Q: A tryptophan stands out on one strand of the target, a DUF1811 family protein from Thermicanus. What meets it?

The target sequence is: MQKRFSQYTKEELKEEANRLKEELTKTRAEGEHSRANVLEKRYYLALSYLKDPGEILPGVTYSILGDGRELMVEWIDGVMAWGYLYGDRSGEKVAFPIGQLAPKRTCRHH

The starting minibinder, of 88 residues, is: MSEEEKLDKVEKLIEELIEILEKSPESKKFAEIIKNLKEILKILKEGEFSFEEKAWVIAISQLPIEVKGENEKIDKIKKEIVKLLPNR

This is the structural model for those sequences.
Amino acid sequence: MQKRFSQYTKEELKEEANRLKEELTKTRAEGEHSRANVLEKRYYLALSYLKDPGEILPGVTYSILGDGRELMVEWIDGVMAWGYLYGDRSGEKVAFPIGQLAPKRTCRHH
Amino acid sequence: MSEEEKLDKVEKLIEELIEILEKSPESKKFAEIIKNLKEILKILKEGEFSFEEKAWVIAISQLPIEVKGENEKIDKIKKEIVKLLPNR
Repeated sequence: MQKRFSQYTKEELKEEANRLKEELTKTRAEGEHSRANVLEKRYYLALSYLKDPGEILPGVTYSILGDGRELMVEWIDGVMAWGYLYGDRSGEKVAFPIGQLAPKRTCRHH
Repeated sequence: MSEEEKLDKVEKLIEELIEILEKSPESKKFAEIIKNLKEILKILKEGEFSFEEKAWVIAISQLPIEVKGENEKIDKIKKEIVKLLPNR
């Protein structure tokens, strides 16, 4: 019986995030891209409930994990960080799970 | 617009998105997205929609969806769903 992530203990969330990551890896290897994209978002949402919302600051730009783009954060609503994609002039607000965001000073390999 | 009115509009937008995807020759490509949109739709119709489902709808609406001949319509639907759901 599945329950909402907000109802999980931290240990339950860690276990589910690990399960989702393993399933995501397998699904990518099988070429099931639609399912992989959905699993990836579910994985980042699970991680979001493990993260302290205070780690993501309005006015700061973050790397979006697995995406290659950056998010200029304006506000936090629950587990979602809202803002604008860096370099996007459309003025459209977008949102990403806080568990998908990383500081730009994180070491990156290309 | 009241929260109930926003959710009614989101429900109709999700129904429209599902219809576009299912009628597309590429529908099998988006099978998992369609499945999740239908699950969201069931929750919306049954009145059990919480902040966690709201976050999920926003996340799923921002996944890449490209259907030849329908991209502008799909993009508009996705943007409207995302616009209707935040508190701000």

A: That is the target's Trp82, and the binder's Ile58, Val82 and Pro86 lie against it. The site also takes in neighbouring helices and loops. All structures and binding effects here are computed estimates that only experiments could confirm.

Q: Each step mutates the parent, the best binder so far. What comes of V82F+P86F?

A: The pair is far inferior by the score. In the binder's fourth helix, Phe82 loses valine's contact with target Trp82, though Phe86 in the following loop still reaches it. The pose shifts, and binder Ile58 leaves target Met80. The rings may be too bulky, but neither can be blamed alone.

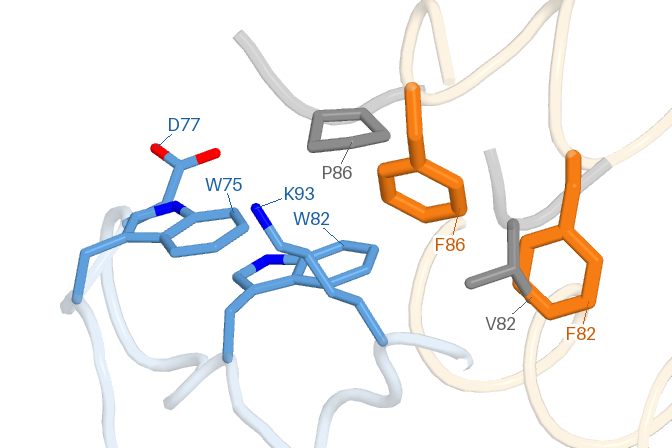
V82F+P86F near target Trp75 and Trp82, with old side chains gray, new ones orange and target residues blue. These views use one predicted model apiece and draw its polar contacts as dashes; the discussion ignores those that don't recur across predictions.

Q: And A55V, in the third helix?

A: It scores about level with the parent. Alanine touches target Met80, and valine adds Leu45 and Val79. This hydrophobic patch seems to have room for a little more, without rewarding it.

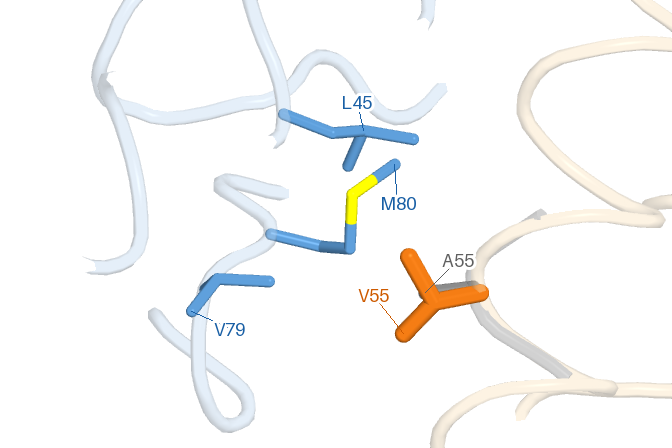
A55V beside target Leu45, Val79 and Met80.

Q: What about Q62T, further along that helix?

A: By the score it is far inferior. Gln62 hydrogen-bonds to the backbone of target Ala95, whereas the threonine variant has no reliable pose. The shorter, branched side chain probably cannot reach that strand.

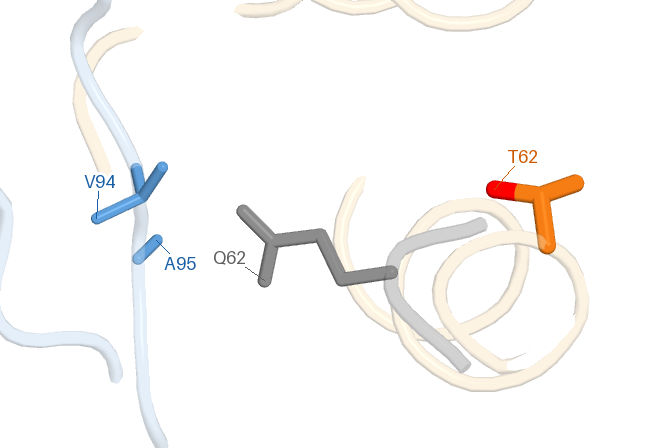
Q62T, overlaid on the parent's pose, near target Val94 and Ala95.

Q: How does K29E+L63H fare?

A: It is far inferior, with no dependable placement on the target. Lys29, in the second helix, only grazes target Ser34, while Leu63, in a loop, nestles against Asn37, Val38 and Lys41. Losing that nonpolar contact is the likelier cause, though the mutations come together.

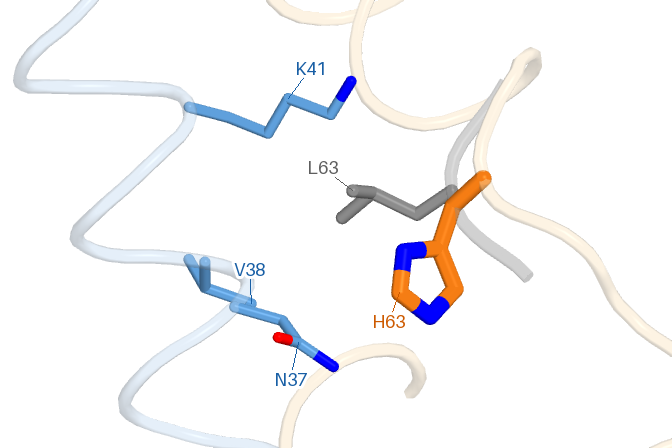
L63H by target Asn37, Val38 and Lys41.

Q: What does L63E do alone?

A: This too is far inferior by the score, and its pose is uncertain. Glutamate might seem a partner for target Lys41, but leucine apparently covers Val38 and the lysine's hydrocarbon stem, where a charge is costly to bury.

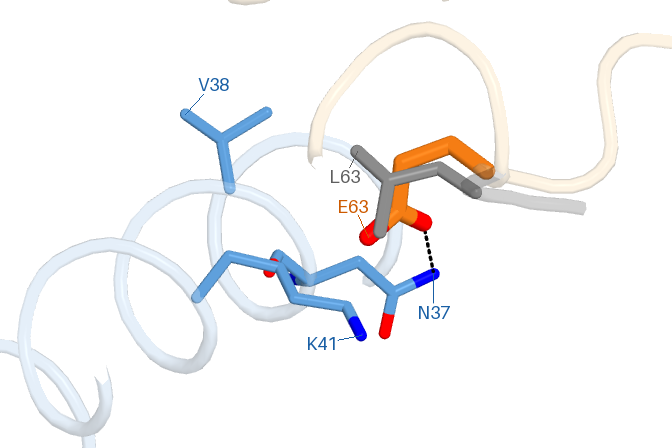
L63E next to target Asn37, Val38 and Lys41.

Q: And E32N, in the second helix?

A: The score is essentially unchanged. Glu32 rests on target Arg35 and Val38, and asparagine keeps only Arg35. Neither the charge nor the extra reach appears essential.

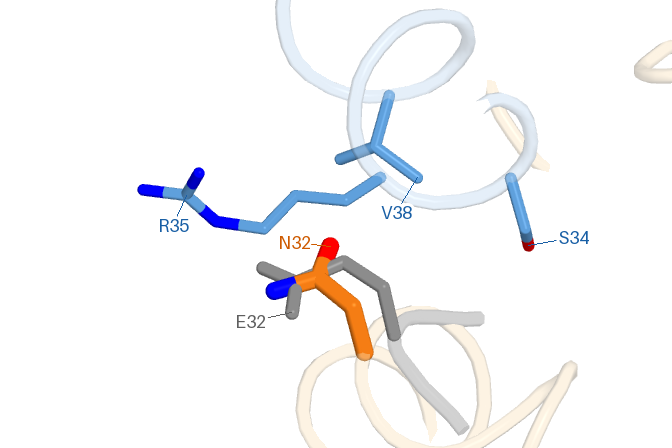
E32N near target Arg35 and Val38.

Q: What happens with L63A?

A: The result is far inferior to the parent. Alanine merely brushes target Lys41 and gives up Asn37 and Val38, although binder Pro64 now meets Asn37. Being nonpolar is apparently not enough without leucine's size.

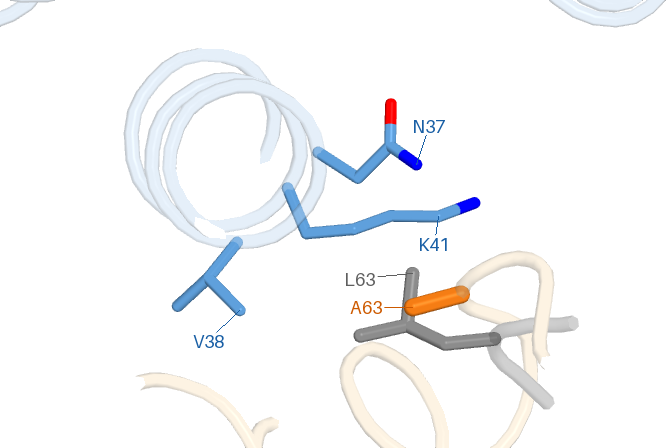
L63A facing target Asn37, Val38 and Lys41.

Q: How about E32R+R88E?

A: The two charge reversals are far inferior by the score. With no trustworthy pose, neither position 32's contacts with target Arg35 and Val38 nor the terminal Arg88's contact with Trp75 can be counted on. Arg32 might repel Arg35, but the two effects cannot be separated.

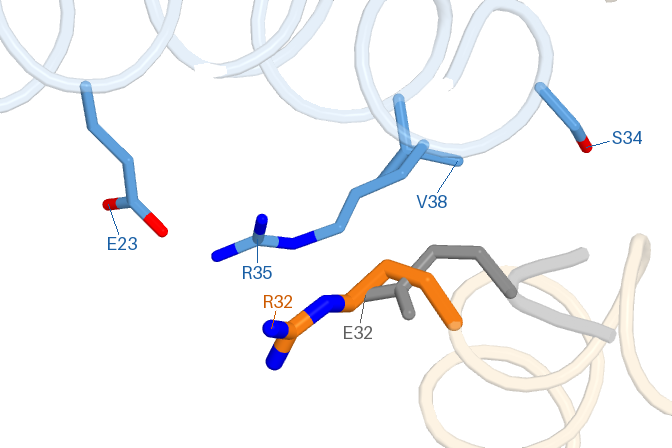
E32R near target Arg35 and Val38.

Q: What does E52A do in the third helix?

A: It is inferior. Glu52 lies against target Arg4, Phe5 and Tyr49, and hydrogen-bonds to the backbone of Phe5 and Ser6 and to the Ser6 side chain. Alanine only skims Ser6 and Tyr49, so the missing hydrogen bonds probably explain the drop.

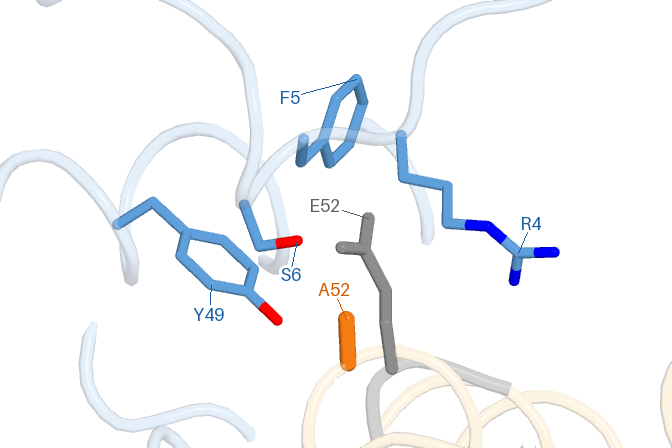
E52A beside target Arg4, Phe5, Ser6 and Tyr49.

Q: And R88Y?

A: By the score, tyrosine is inferior. Arginine lies on target Trp75, whereas the new ring hardly touches the target, and only at Asp77. A long, flexible side chain may settle on the tryptophan more easily.

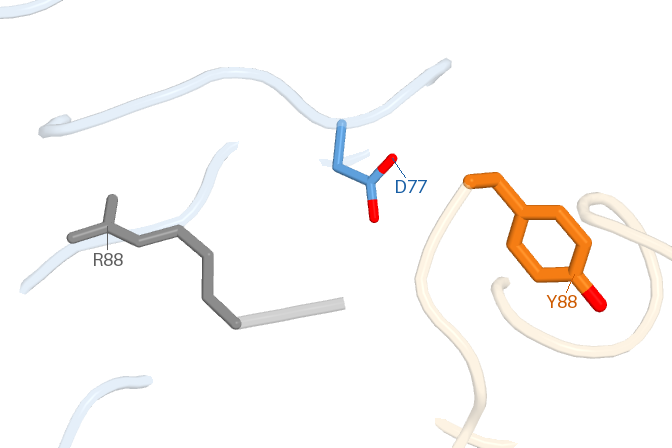
R88Y near target Asp77, with the old binder overlaid on the new pose.

Q: What follows from P86N, in that same loop?

A: It is superior by the score and becomes the parent. Proline touches target Trp82, while asparagine contacts both Trp75 and Trp82, and binder Phe51 gains Val79. Removing proline's rigid ring may let the tail fit the two tryptophans better.

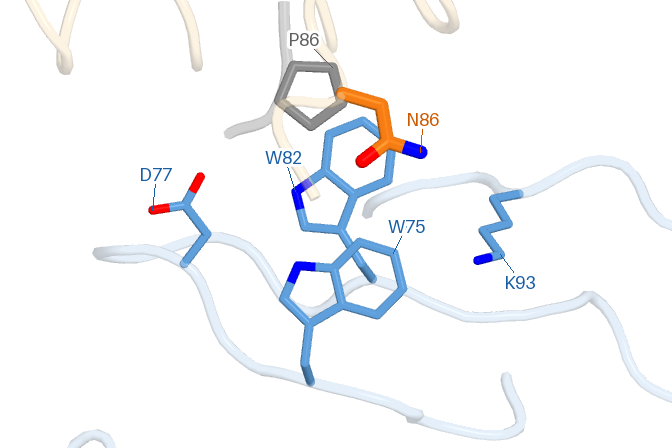
P86N by target Trp75 and Trp82.

Q: How does W56E, in the third helix, compare?

A: It is far inferior. Trp56 spreads across target Val38, Lys41, Arg42 and Leu45. Glutamate keeps Leu45 and forms a salt bridge with Arg42, and binder Ile33 picks up Val38, but binder Phe51 leaves Asp77, Gly78 and Val79. An ion pair seems a poor substitute for a broad ring.

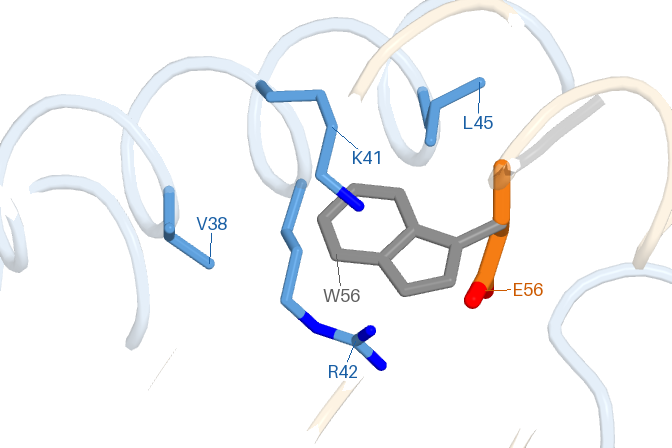
W56E against target Val38, Lys41, Arg42 and Leu45.

Q: And K79N, in the fourth helix?

A: The score hardly moves, so the parent stays. Lysine's salt bridge with target Glu92 disappears, and asparagine finds no lasting partner. That bridge seems to contribute little.

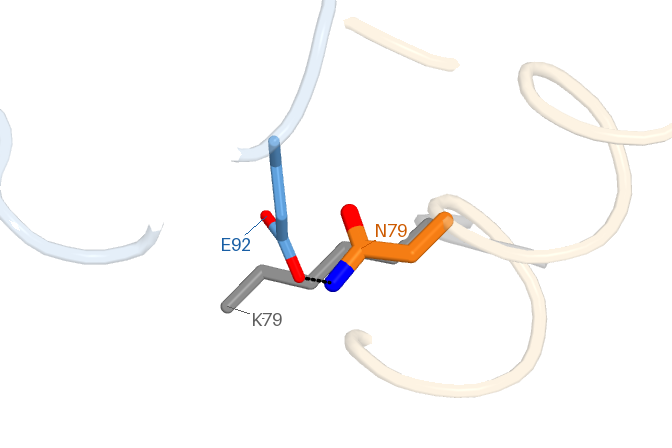
K79N near target Glu92.

Q: What about I58F?

A: Phenylalanine is far inferior by the score. Ile58, in the third helix, fits against target Met80 and Trp82, and the ring keeps only Met80. Hydrogen bonds from binder Glu48 to target Arg4 and from binder Gln62 to target Ala95 also vanish, suggesting that the bulk unseats the helix.

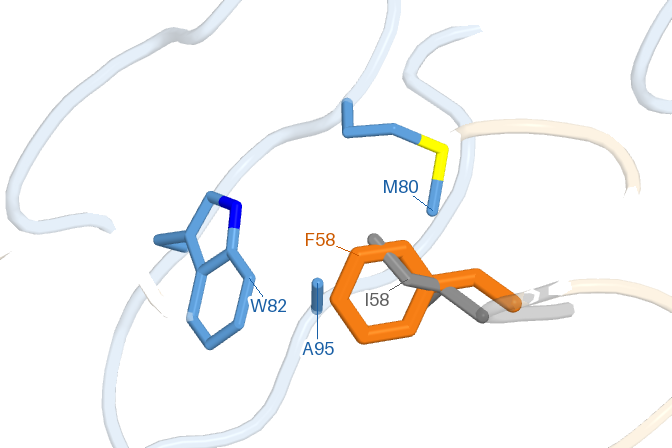
I58F beside target Met80, Trp82 and Ala95.

Q: How does F51I+A55L turn out, in the same helix?

A: The combination is inferior. Phe51 covers target Asp77, Gly78 and Val79, while isoleucine scarcely reaches Asp77. Leu55 touches Met80, just as alanine does. The lost ring contact could be responsible, but so could crowding by leucine.

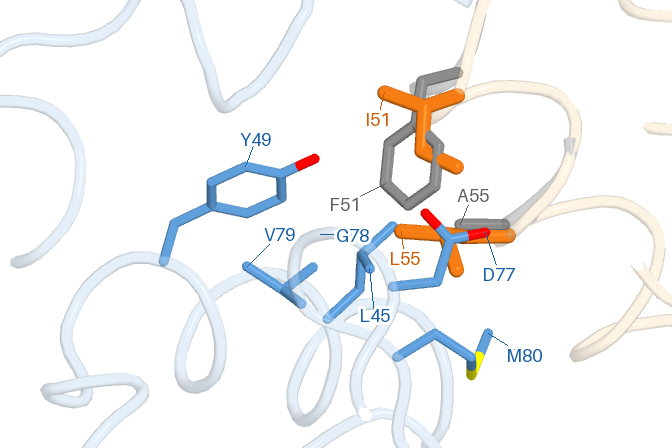
F51I+A55L near target Asp77, Gly78, Val79 and Met80.

Q: And F30Y+E52D?

A: This pair is superior by the score and is carried forward. In the second helix, Tyr30 sits against target Ser34, which phenylalanine only grazes. Asp52 keeps glutamate's hydrogen bonds and adds one to target Tyr49, though it no longer packs against Phe5. Binder Phe51 moves from the target's Asp77 to Val79 stretch onto Ser6 and Tyr49, and binder Ile58 gains target Ala95. The shorter acid may fit more snugly, but the credit belongs to the pair.

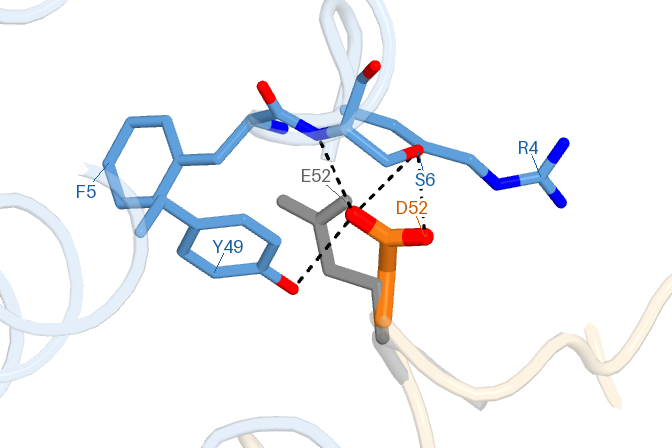
E52D among target Arg4, Phe5, Ser6 and Tyr49.

Q: What comes of E32K+L63W?

A: It is far inferior, and no pose is convincing. Glu32's contacts with target Arg35 and Val38 are in doubt, as are Leu63's with Asn37, Val38 and Lys41. Tryptophan may overfill leucine's place, and lysine adds positive charge near Arg35. Either could matter.

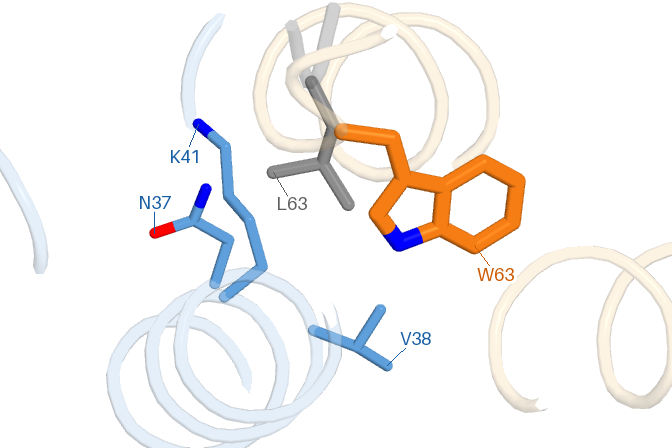
L63W, overlaid on the parent's pose, by target Asn37, Val38 and Lys41.

Q: How about N86K+R88Q?

A: It roughly ties with the parent and is not kept. Lys86 retains target Trp75 and Trp82 and adds Lys93, while Gln88 stays on Trp75. Elsewhere, binder Ile58 loses target Ala95, and binder Gln62 loses target Phe96. The tail seems to accept different polar residues that keep touching the tryptophans.

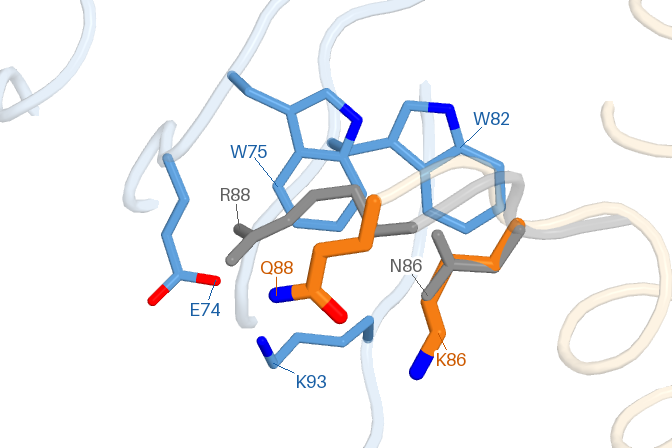
N86K+R88Q near target Trp75, Trp82 and Lys93.

Q: And W56Y+R88Y?

A: By the score, these are far inferior. Tyr56 keeps target Arg42 and Leu45, hydrogen-bonds to Arg42 and reaches Met1, but abandons Val38 and Lys41. Tyr88 loses Trp75. Binder Ile60 gains target Val38, while binder Tyr30 and Gln62 lose Ser34 and Phe96. R88Y is already unfavorable alone, so the smaller ring at 56 cannot take all the blame.

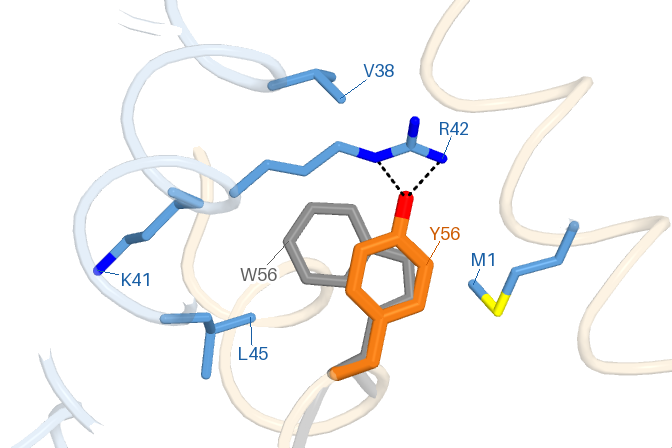
W56Y by target Met1, Val38, Lys41, Arg42 and Leu45.

Q: Which design is best overall?

A: The one carrying F30Y+E52D+P86N, which is far superior to the start by the score and has a confidently predicted interface.

Its sequence is: MSEEEKLDKVEKLIEELIEILEKSPESKKYAEIIKNLKEILKILKEGEFSFDEKAWVIAISQLPIEVKGENEKIDKIKKEIVKLLNNR

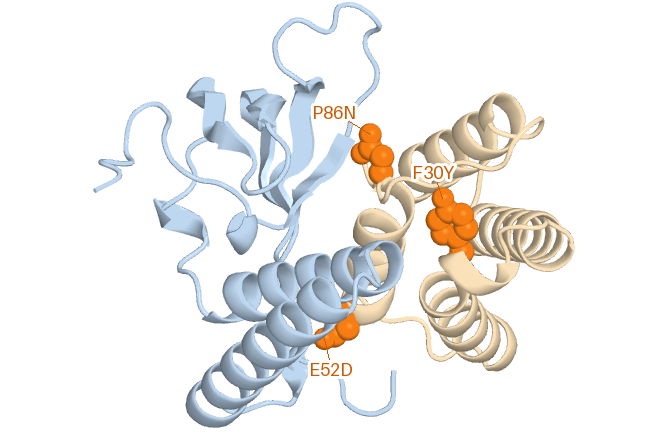
The final complex, with the target pale blue, the binder pale orange and side chains that differ from the start as orange spheres.

Q: What does this target want from a binder?

A: The predictions favor a closely fitted hydrophobic core: Trp56 across target Val38, Lys41, Arg42 and Leu45, Leu63 against target Asn37, Val38 and Lys41, and Ile58 on target Met80 and Trp82. They disfavor a charge in place of Trp56 or Leu63, a small residue at 63 and a ring at 58.

Around that core, they favor an acid at binder position 52 to hydrogen-bond with target Phe5 and Ser6, with aspartate scoring best in the company of Tyr30. Glutamine is preferred to threonine at 62, and alanine or valine suits 55. In the tail, they favor polar residues at 86 and 88 that stay against the target's tryptophans, and disfavor tyrosine at 88. Binder positions 32 and 79 each tolerate asparagine, and extra contacts or salt bridges do not by themselves improve predicted binding.